The target, a bacterial plasmid stabilization system protein: MYKIEVTKAFQEDIGRLDRKVARLVLDKAEWIAEHPEAARFPLRHMPEDLRGLHKYRAGDYRMFFWIAHERQHMVLYRVLHRSEAYRQLGL

The starting binder, a 119-residue nanobody: QVQLVESGGGLVQAGGSLRLSCAASGSIAPSLSMGWYRQAPGKQRELVATINIVGILDYADSVKGRFTISRDNAKNTVYLQMNSLKPEDTAVYYCRHVVLDGGRRVGYWGQGTQVTVSS

In silico complex, binder last:
Amino acid sequence: MYKIEVTKAFQEDIGRLDRKVARLVLDKAEWIAEHPEAARFPLRHMPEDLRGLHKYRAGDYRMFFWIAHERQHMVLYRVLHRSEAYRQLGL
Amino acid sequence: QVQLVESGGGLVQAGGSLRLSCAASGSIAPSLSMGWYRQAPGKQRELVATINIVGILDYADSVKGRFTISRDNAKNTVYLQMNSLKPEDTAVYYCRHVVLDGGRRVGYWGQGTQVTVSS
């Protein structure tokens, strides 16, 4: 299982979610950390600092993360409502 | 507040080597990306090399095979090894870190270090 790292922004994002949604997001993050090969296609056309970023859709929410295979880490970047994800990231 | 401290610039003969370094201070958050840009007189600032939080590299075509970016995450420091330098590499080299601050992506620049390659 890959080690899960989180950004401070992700911690703040998760804290704003309804408890049931937060649980769903964190359960999926753990599943991906156990199956990192399942994250196969990073988002296209991302700015340089966000290259390799992946998106998982959880209802109206989007979880953004990286897989760092060389360190065997998963890095949780943000979890945003789909409308906020578009506004902040163009996604 | 993040402060970037660059070092390693100078004057060198064509074919020579220099190693630039850039340490970020004042921030404990990992950078989303670190890298180097350069600006020659009368030209726009251009990307030279970057490395992001998960190790993805990006190099300008003009420096591929000659320049190598690396990092030391424990020191929050990025390096640029410049080999086989050419007069056209003469520029001010700027360190850049992009960090996540309060949910915003914020780019910080160093003051720049002059690299001059004589023929």

Numbering runs sequentially along each chain, without an antibody scheme. All structures and binding outcomes here are computed predictions, with no experiment behind them.

The site had two parts: a target loop carrying E48, D49, L50 and R51, and a strand surface presenting W66, A68, Y77 and R78, with helical A9 nearby. The nanobody met the loop with S33 of CDR1, several CDR2 residues, and V98 and R105 of CDR3. Its L32, I53, V54 and L100 lay against the strands.

## Trial 1: L32I

Scoring L32I suggested poorer binding than the starting design. In CDR1, leucine had rested on target Y77, whereas isoleucine only grazed D49 and L50. Binder L100 also lost target A9, although framework L47 gained a contact with target E48. Branching closer to the backbone probably left the side chain the wrong shape to reach the tyrosine.

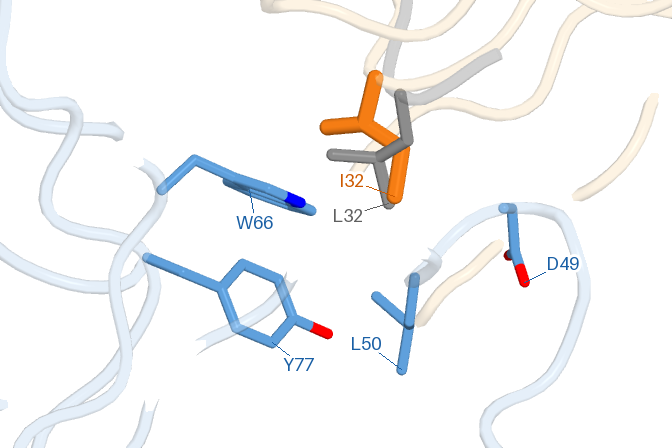
L32I near target D49, L50, W66 and Y77, with the old side chain gray, the new one orange and target residues blue. Here and below, any dashes link polar atoms that lie close in one sampled model; the text counts only contacts that most of the models share.

## Trial 2: V98K

V98K appeared to help predicted binding greatly. Valine at this CDR3 position had simply leaned on target D49. Lysine kept that contact and added a salt bridge to E48, while binder N52 also settled against D49. A positive charge plausibly suited two adjacent carboxylates much better than a hydrocarbon did. This design became the current lead.

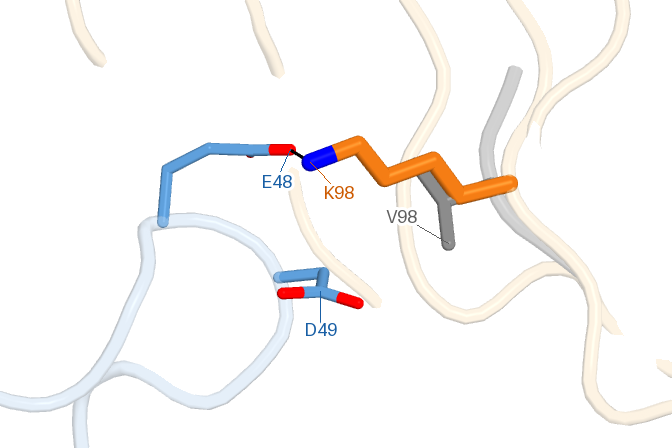
V98K beside target E48 and D49.

## Trial 3: L100Y

Given L100Y, the nanobody was expected to bind better. This CDR3 residue stayed on target A9 but exchanged Y77 for R78, and binder G103 lost its backbone hydrogen bond to R78. An aromatic ring offers a broad surface for an arginine to lie against, which may have outweighed that loss. The swap was carried forward.

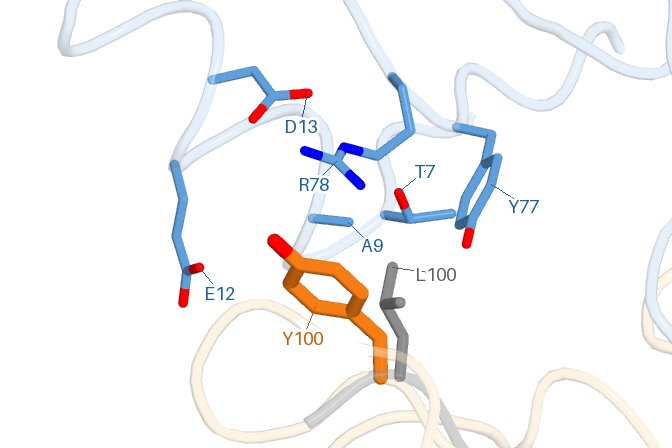
L100Y among target residues including A9, E12, Y77 and R78.

## Trial 4: I53L

With I53L, modelled binding held roughly steady against the current lead. Either isomer at this CDR2 position sat on target W66. Binder V54 lost target A68, but a close approach between like charges, framework R71 and the target's own R71, also disappeared. These changes may have been minor or offset each other, and isoleucine stayed.

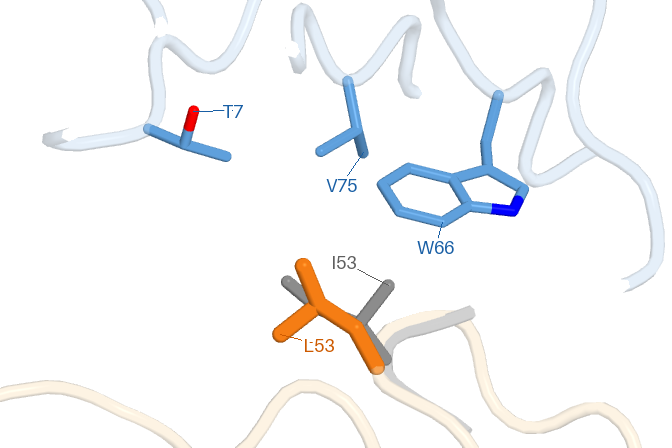
I53L with target T7, W66 and V75.

## Trial 5: D58E

In terms of predicted binding, D58E was neither a gain nor a loss. Both acids at this CDR2 position formed a salt bridge with target R51. Two flexible side chains could presumably absorb the extra methylene, and the swap was not kept.

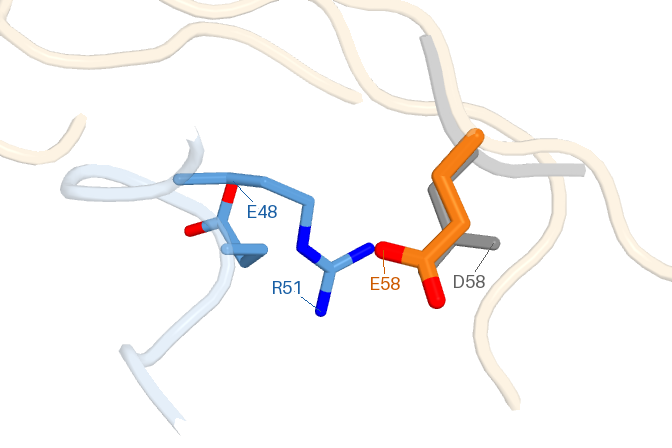
D58E beside target E48 and R51.

## Trial 6: N52R

The prediction for N52R pointed to much poorer binding. The CDR2 asparagine had fitted against target D49 and hydrogen-bonded to the backbone of R51, while arginine merely brushed E48. The whole pose shifted: binder S33 lost its hold on E48 and D49, V54 left target A68, and P30 landed on target T7, A9 and Y77. There was probably no room for so long a side chain against the loop.

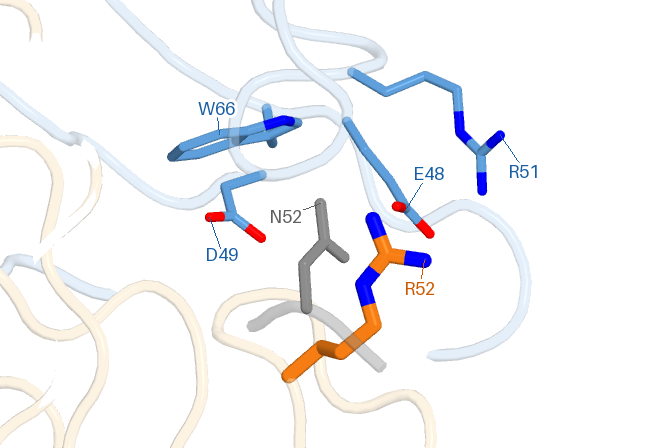
N52R with target E48, D49, R51 and W66.

## Trial 7: D58T

D58T seemed to help binding in the model. The salt bridge to target R51 became a hydrogen bond. Around target E48, binder L47 gained packing and T50 recovered a hydrogen bond seen in the starting design, while K98 lost some packing. Removing a negative charge near E48 may have been worth more than pairing it with R51. T58 joined K98 and Y100 in the current lead.

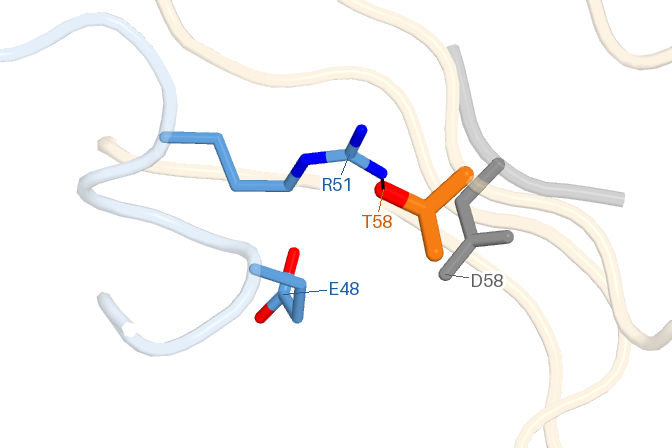
D58T beside target E48 and R51.

## Trial 8: S33V

With S33V, the nanobody was predicted to bind far worse. Valine still touched target D49 but had no hydroxyl to hydrogen-bond with E48. The disturbance spread beyond CDR1: binder K98 lost its salt bridge to E48, L47 came off that same glutamate, and N52 came off D49. The branched side chain probably crowded a closely fitted polar network.

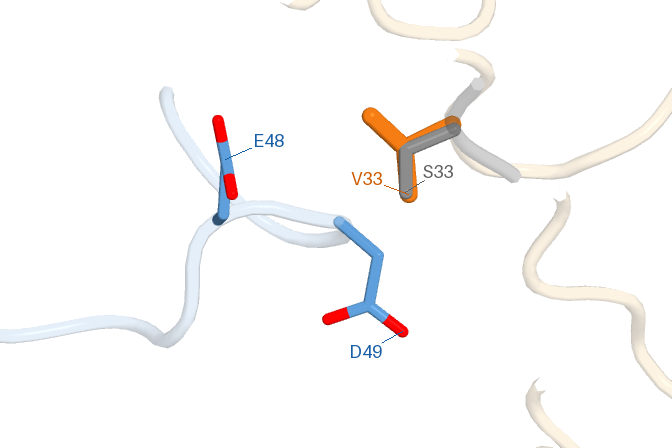
S33V facing target E48 and D49.

## Trial 9: L32F

Under L32F, computed binding deteriorated relative to the current lead. Phenylalanine kept target Y77 and reached W66 as well. In CDR3, Y100 left target R78 and hydrogen-bonded to E12, and R105 added packing against target D49. The ring may have disturbed the seating of CDR3, but with so much gained, the contacts do not clearly explain the decline.

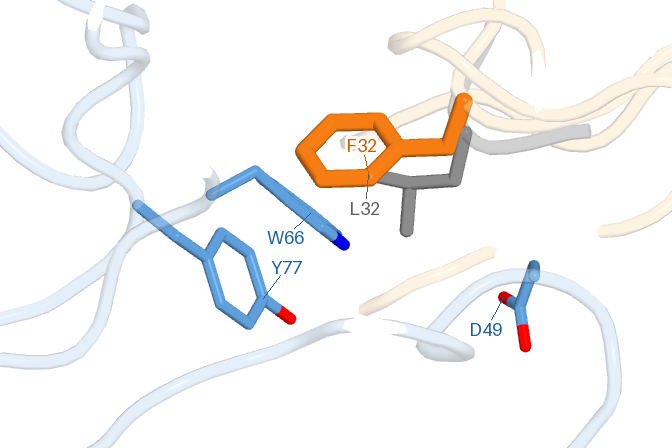
L32F with target D49, W66 and Y77.

## Trial 10: Y100K

For predicted binding, Y100K was a step backward. Lysine still lay against target A9 and R78, but it put a positive charge next to that arginine. Repulsion and the loss of the ring's broad surface were the likely costs. New hydrogen bonds from binder R105 to the backbone of target L89 and G90 did not make up the difference.

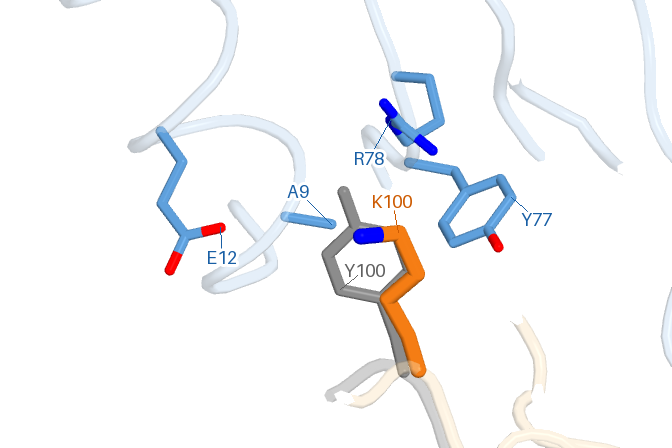
Y100K with target A9, E12, Y77 and R78.

## Trial 11: Y100V

Modelling Y100V suggested weaker binding. Where tyrosine had covered target A9 and R78, valine made only glancing contact with A9 and Y77. Taken with leucine and lysine, this implied that the position needed a side chain large enough to reach R78 without bringing a positive charge to it.

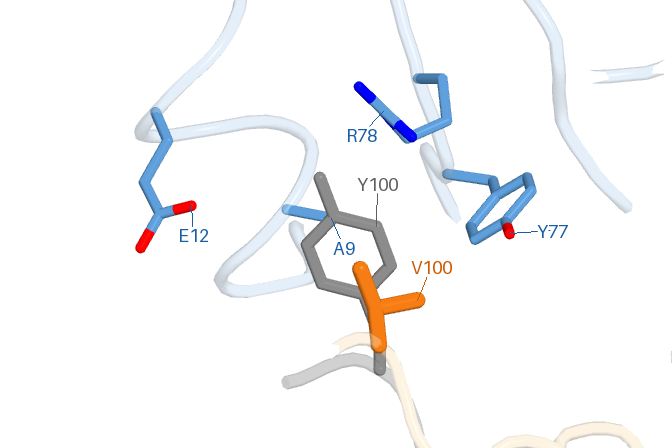
Y100V with target A9, E12, Y77 and R78.

## Trial 12: L32P

L32P looked very damaging to predicted binding. Proline gave up target Y77 and found no stable partner. Binder S33 and T50 both lost their hydrogen bonds to target E48, although binder Y37 gained one to E48 and R105 gained one to the backbone of target L89. Proline restricts the backbone, so it may have distorted CDR1 and displaced the neighbouring serine.

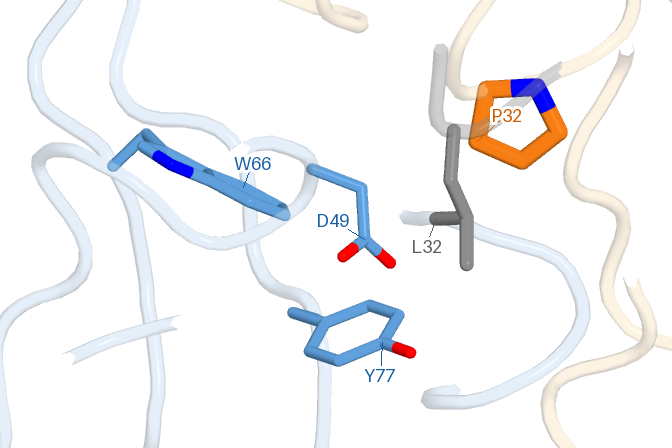
L32P near target D49, W66 and Y77.

## Trial 13: S33A

Given S33A, the binder was expected to hold the target less well. Alanine preserved the contact with target D49, but the hydrogen bond to E48 went, as did the one from binder T50. Since alanine adds no bulk, the hydroxyl itself appeared to matter. The salt bridge from binder K98 to E48 survived here, perhaps explaining why alanine cost less than valine.

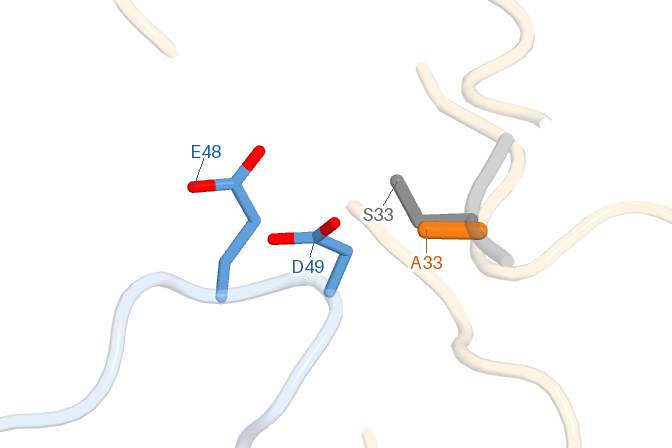
S33A facing target E48 and D49.

## Trial 14: T50S

With T50S, predicted binding stayed about level with the current lead. Serine kept this CDR2 position's hydrogen bond to target E48 without threonine's packing, and the backbone of binder L57 gained a hydrogen bond to target R51. The methyl group seemed dispensable with the hydroxyl still in place. Threonine was retained.

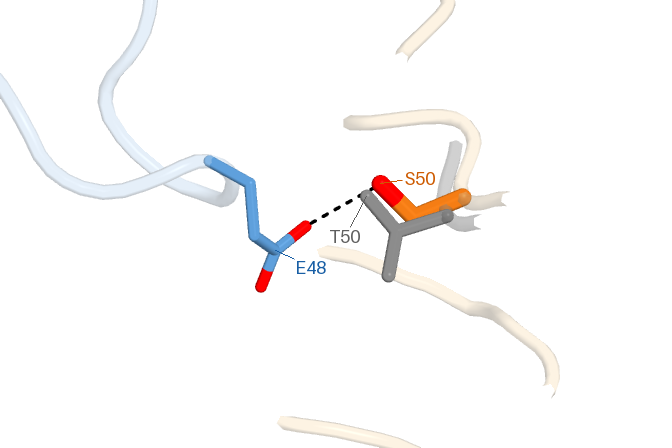
T50S beside target E48.

## Trial 15: T58I

T58I was neither an advance nor a setback for modelled binding. Isoleucine replaced the hydrogen bond to target R51 with packing against E48 and R51. Two neutral, beta-branched residues had now done about equally well, which suggested that threonine's advantage over aspartate came from shape or lack of charge more than from its hydroxyl. The current lead kept T58.

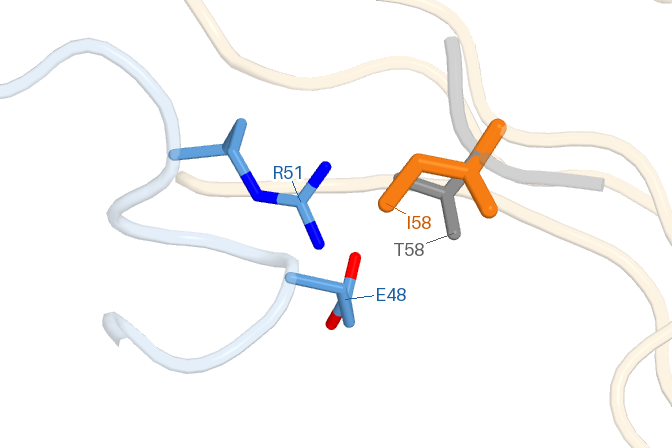
T58I beside target E48 and R51.

## Trial 16: K98T

Scoring K98T gave a prediction of poorer binding. In the current lead, lysine formed salt bridges with both target E48 and D49, whereas threonine only rested on D49. Binder L47 and N52 also lost their packing on the acidic pair. A short, neutral polar group was apparently no substitute for lysine's reach and charge.

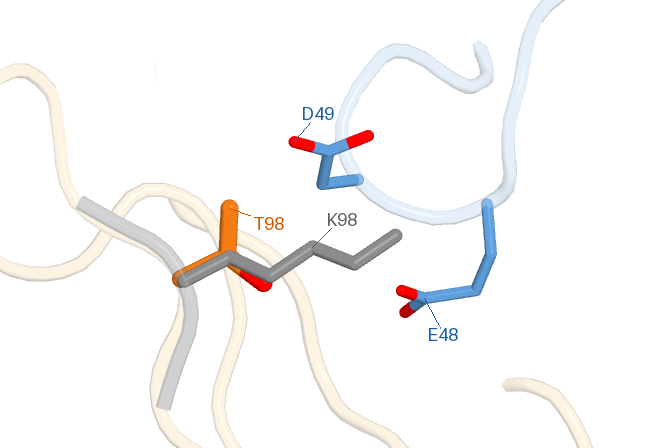
K98T beside target E48 and D49.

## Trial 17: R105Y

R105Y seemed to hurt computed binding. The CDR3 arginine had formed a salt bridge with target D49 and lain against L50, but tyrosine went to A9 and Y77 instead. Target E48 lost its hydrogen bonds from binder S33 and T50 and its salt bridge with K98. New contacts from binder L32, L57 and Y100, to target W66, R51 and K8 respectively, did not compensate. The arginine probably helped hold the acidic loop in register.

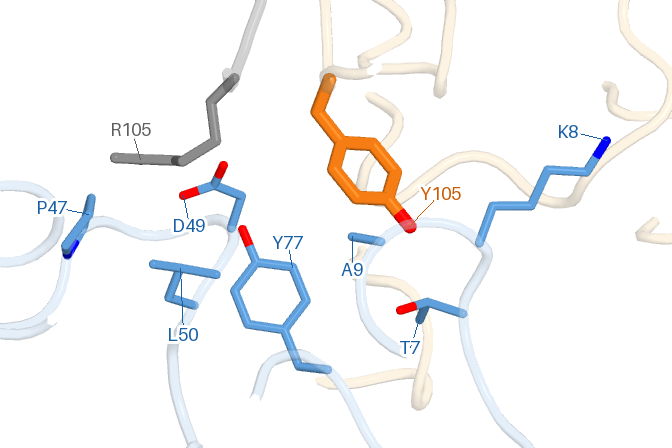
R105Y among target residues including A9, D49, L50 and Y77.

## Trial 18: K98V

With K98V restoring the starting residue, the nanobody was predicted to bind worse. Valine still touched target D49, but both salt bridges vanished, along with the packing of binder N52 on D49. Lysine's charge thus appeared to remain valuable with Y100 and T58 in place.

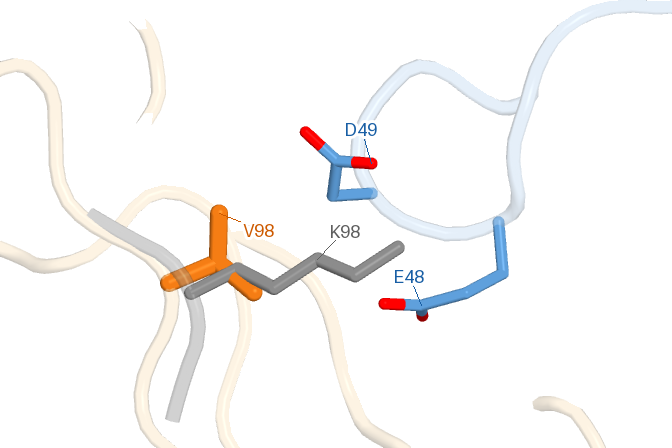
K98V beside target E48 and D49.

## Trial 19: L57F

After L57F, modelled binding was essentially unchanged from the current lead. The CDR2 leucine had scarcely reached target R51, and phenylalanine hydrogen-bonded to it through the binder's backbone. The ring itself found no partner, so this side chain probably mattered little. The swap was left out.

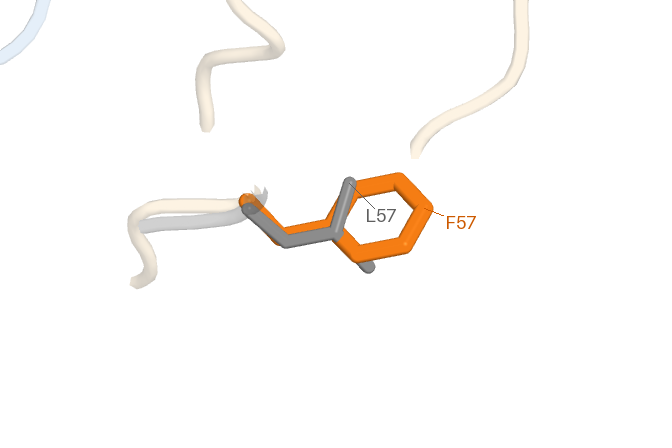
L57F, with no target residue close enough to be drawn.

## The final design

The best design carried T58, K98 and Y100 from the swaps D58T/V98K/L100Y: QVQLVESGGGLVQAGGSLRLSCAASGSIAPSLSMGWYRQAPGKQRELVATINIVGILTYADSVKGRFTISRDNAKNTVYLQMNSLKPEDTAVYYCRHKVYDGGRRVGYWGQGTQVTVSS

It was predicted to bind far better than the starting nanobody, and its interface was modelled with confidence.

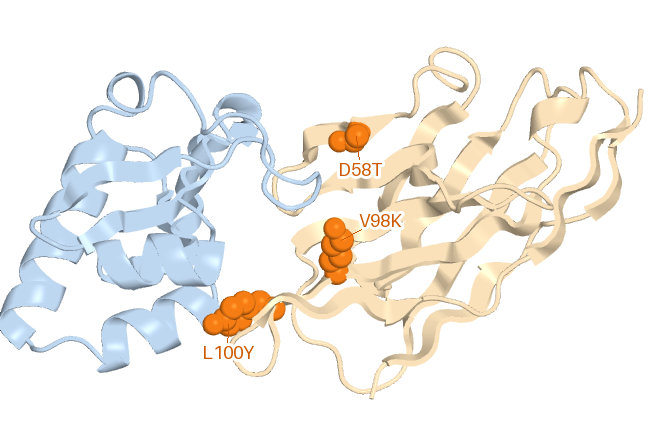
The final complex, with the target pale blue, the binder pale orange and the side chains of D58T/V98K/L100Y as orange spheres.

## What this target wants

Above all, the predictions favored positive charges and small hydroxyl groups around target E48 and D49. Binder K98 paired with both acids, R105 paired with D49, and S33 and T50 hydrogen-bonded to E48, with serine serving about as well at 50. Beside target R51, they favored a compact asparagine at binder position 52 and a neutral, branched residue at 58, even at the price of a salt bridge.

On the other part of the site, they favored leucine at binder position 32 against target Y77, isoleucine or leucine at 53 against W66, and tyrosine at 100 across A9 and R78. They disfavored removing the charge at 98 or 105, losing the hydroxyl at 33, reshaping L32, and putting a small or positive residue at 100. The largest predicted losses came from proline at 32, valine at 33 and arginine at 52, each of which broke part of the network on the target's acidic loop.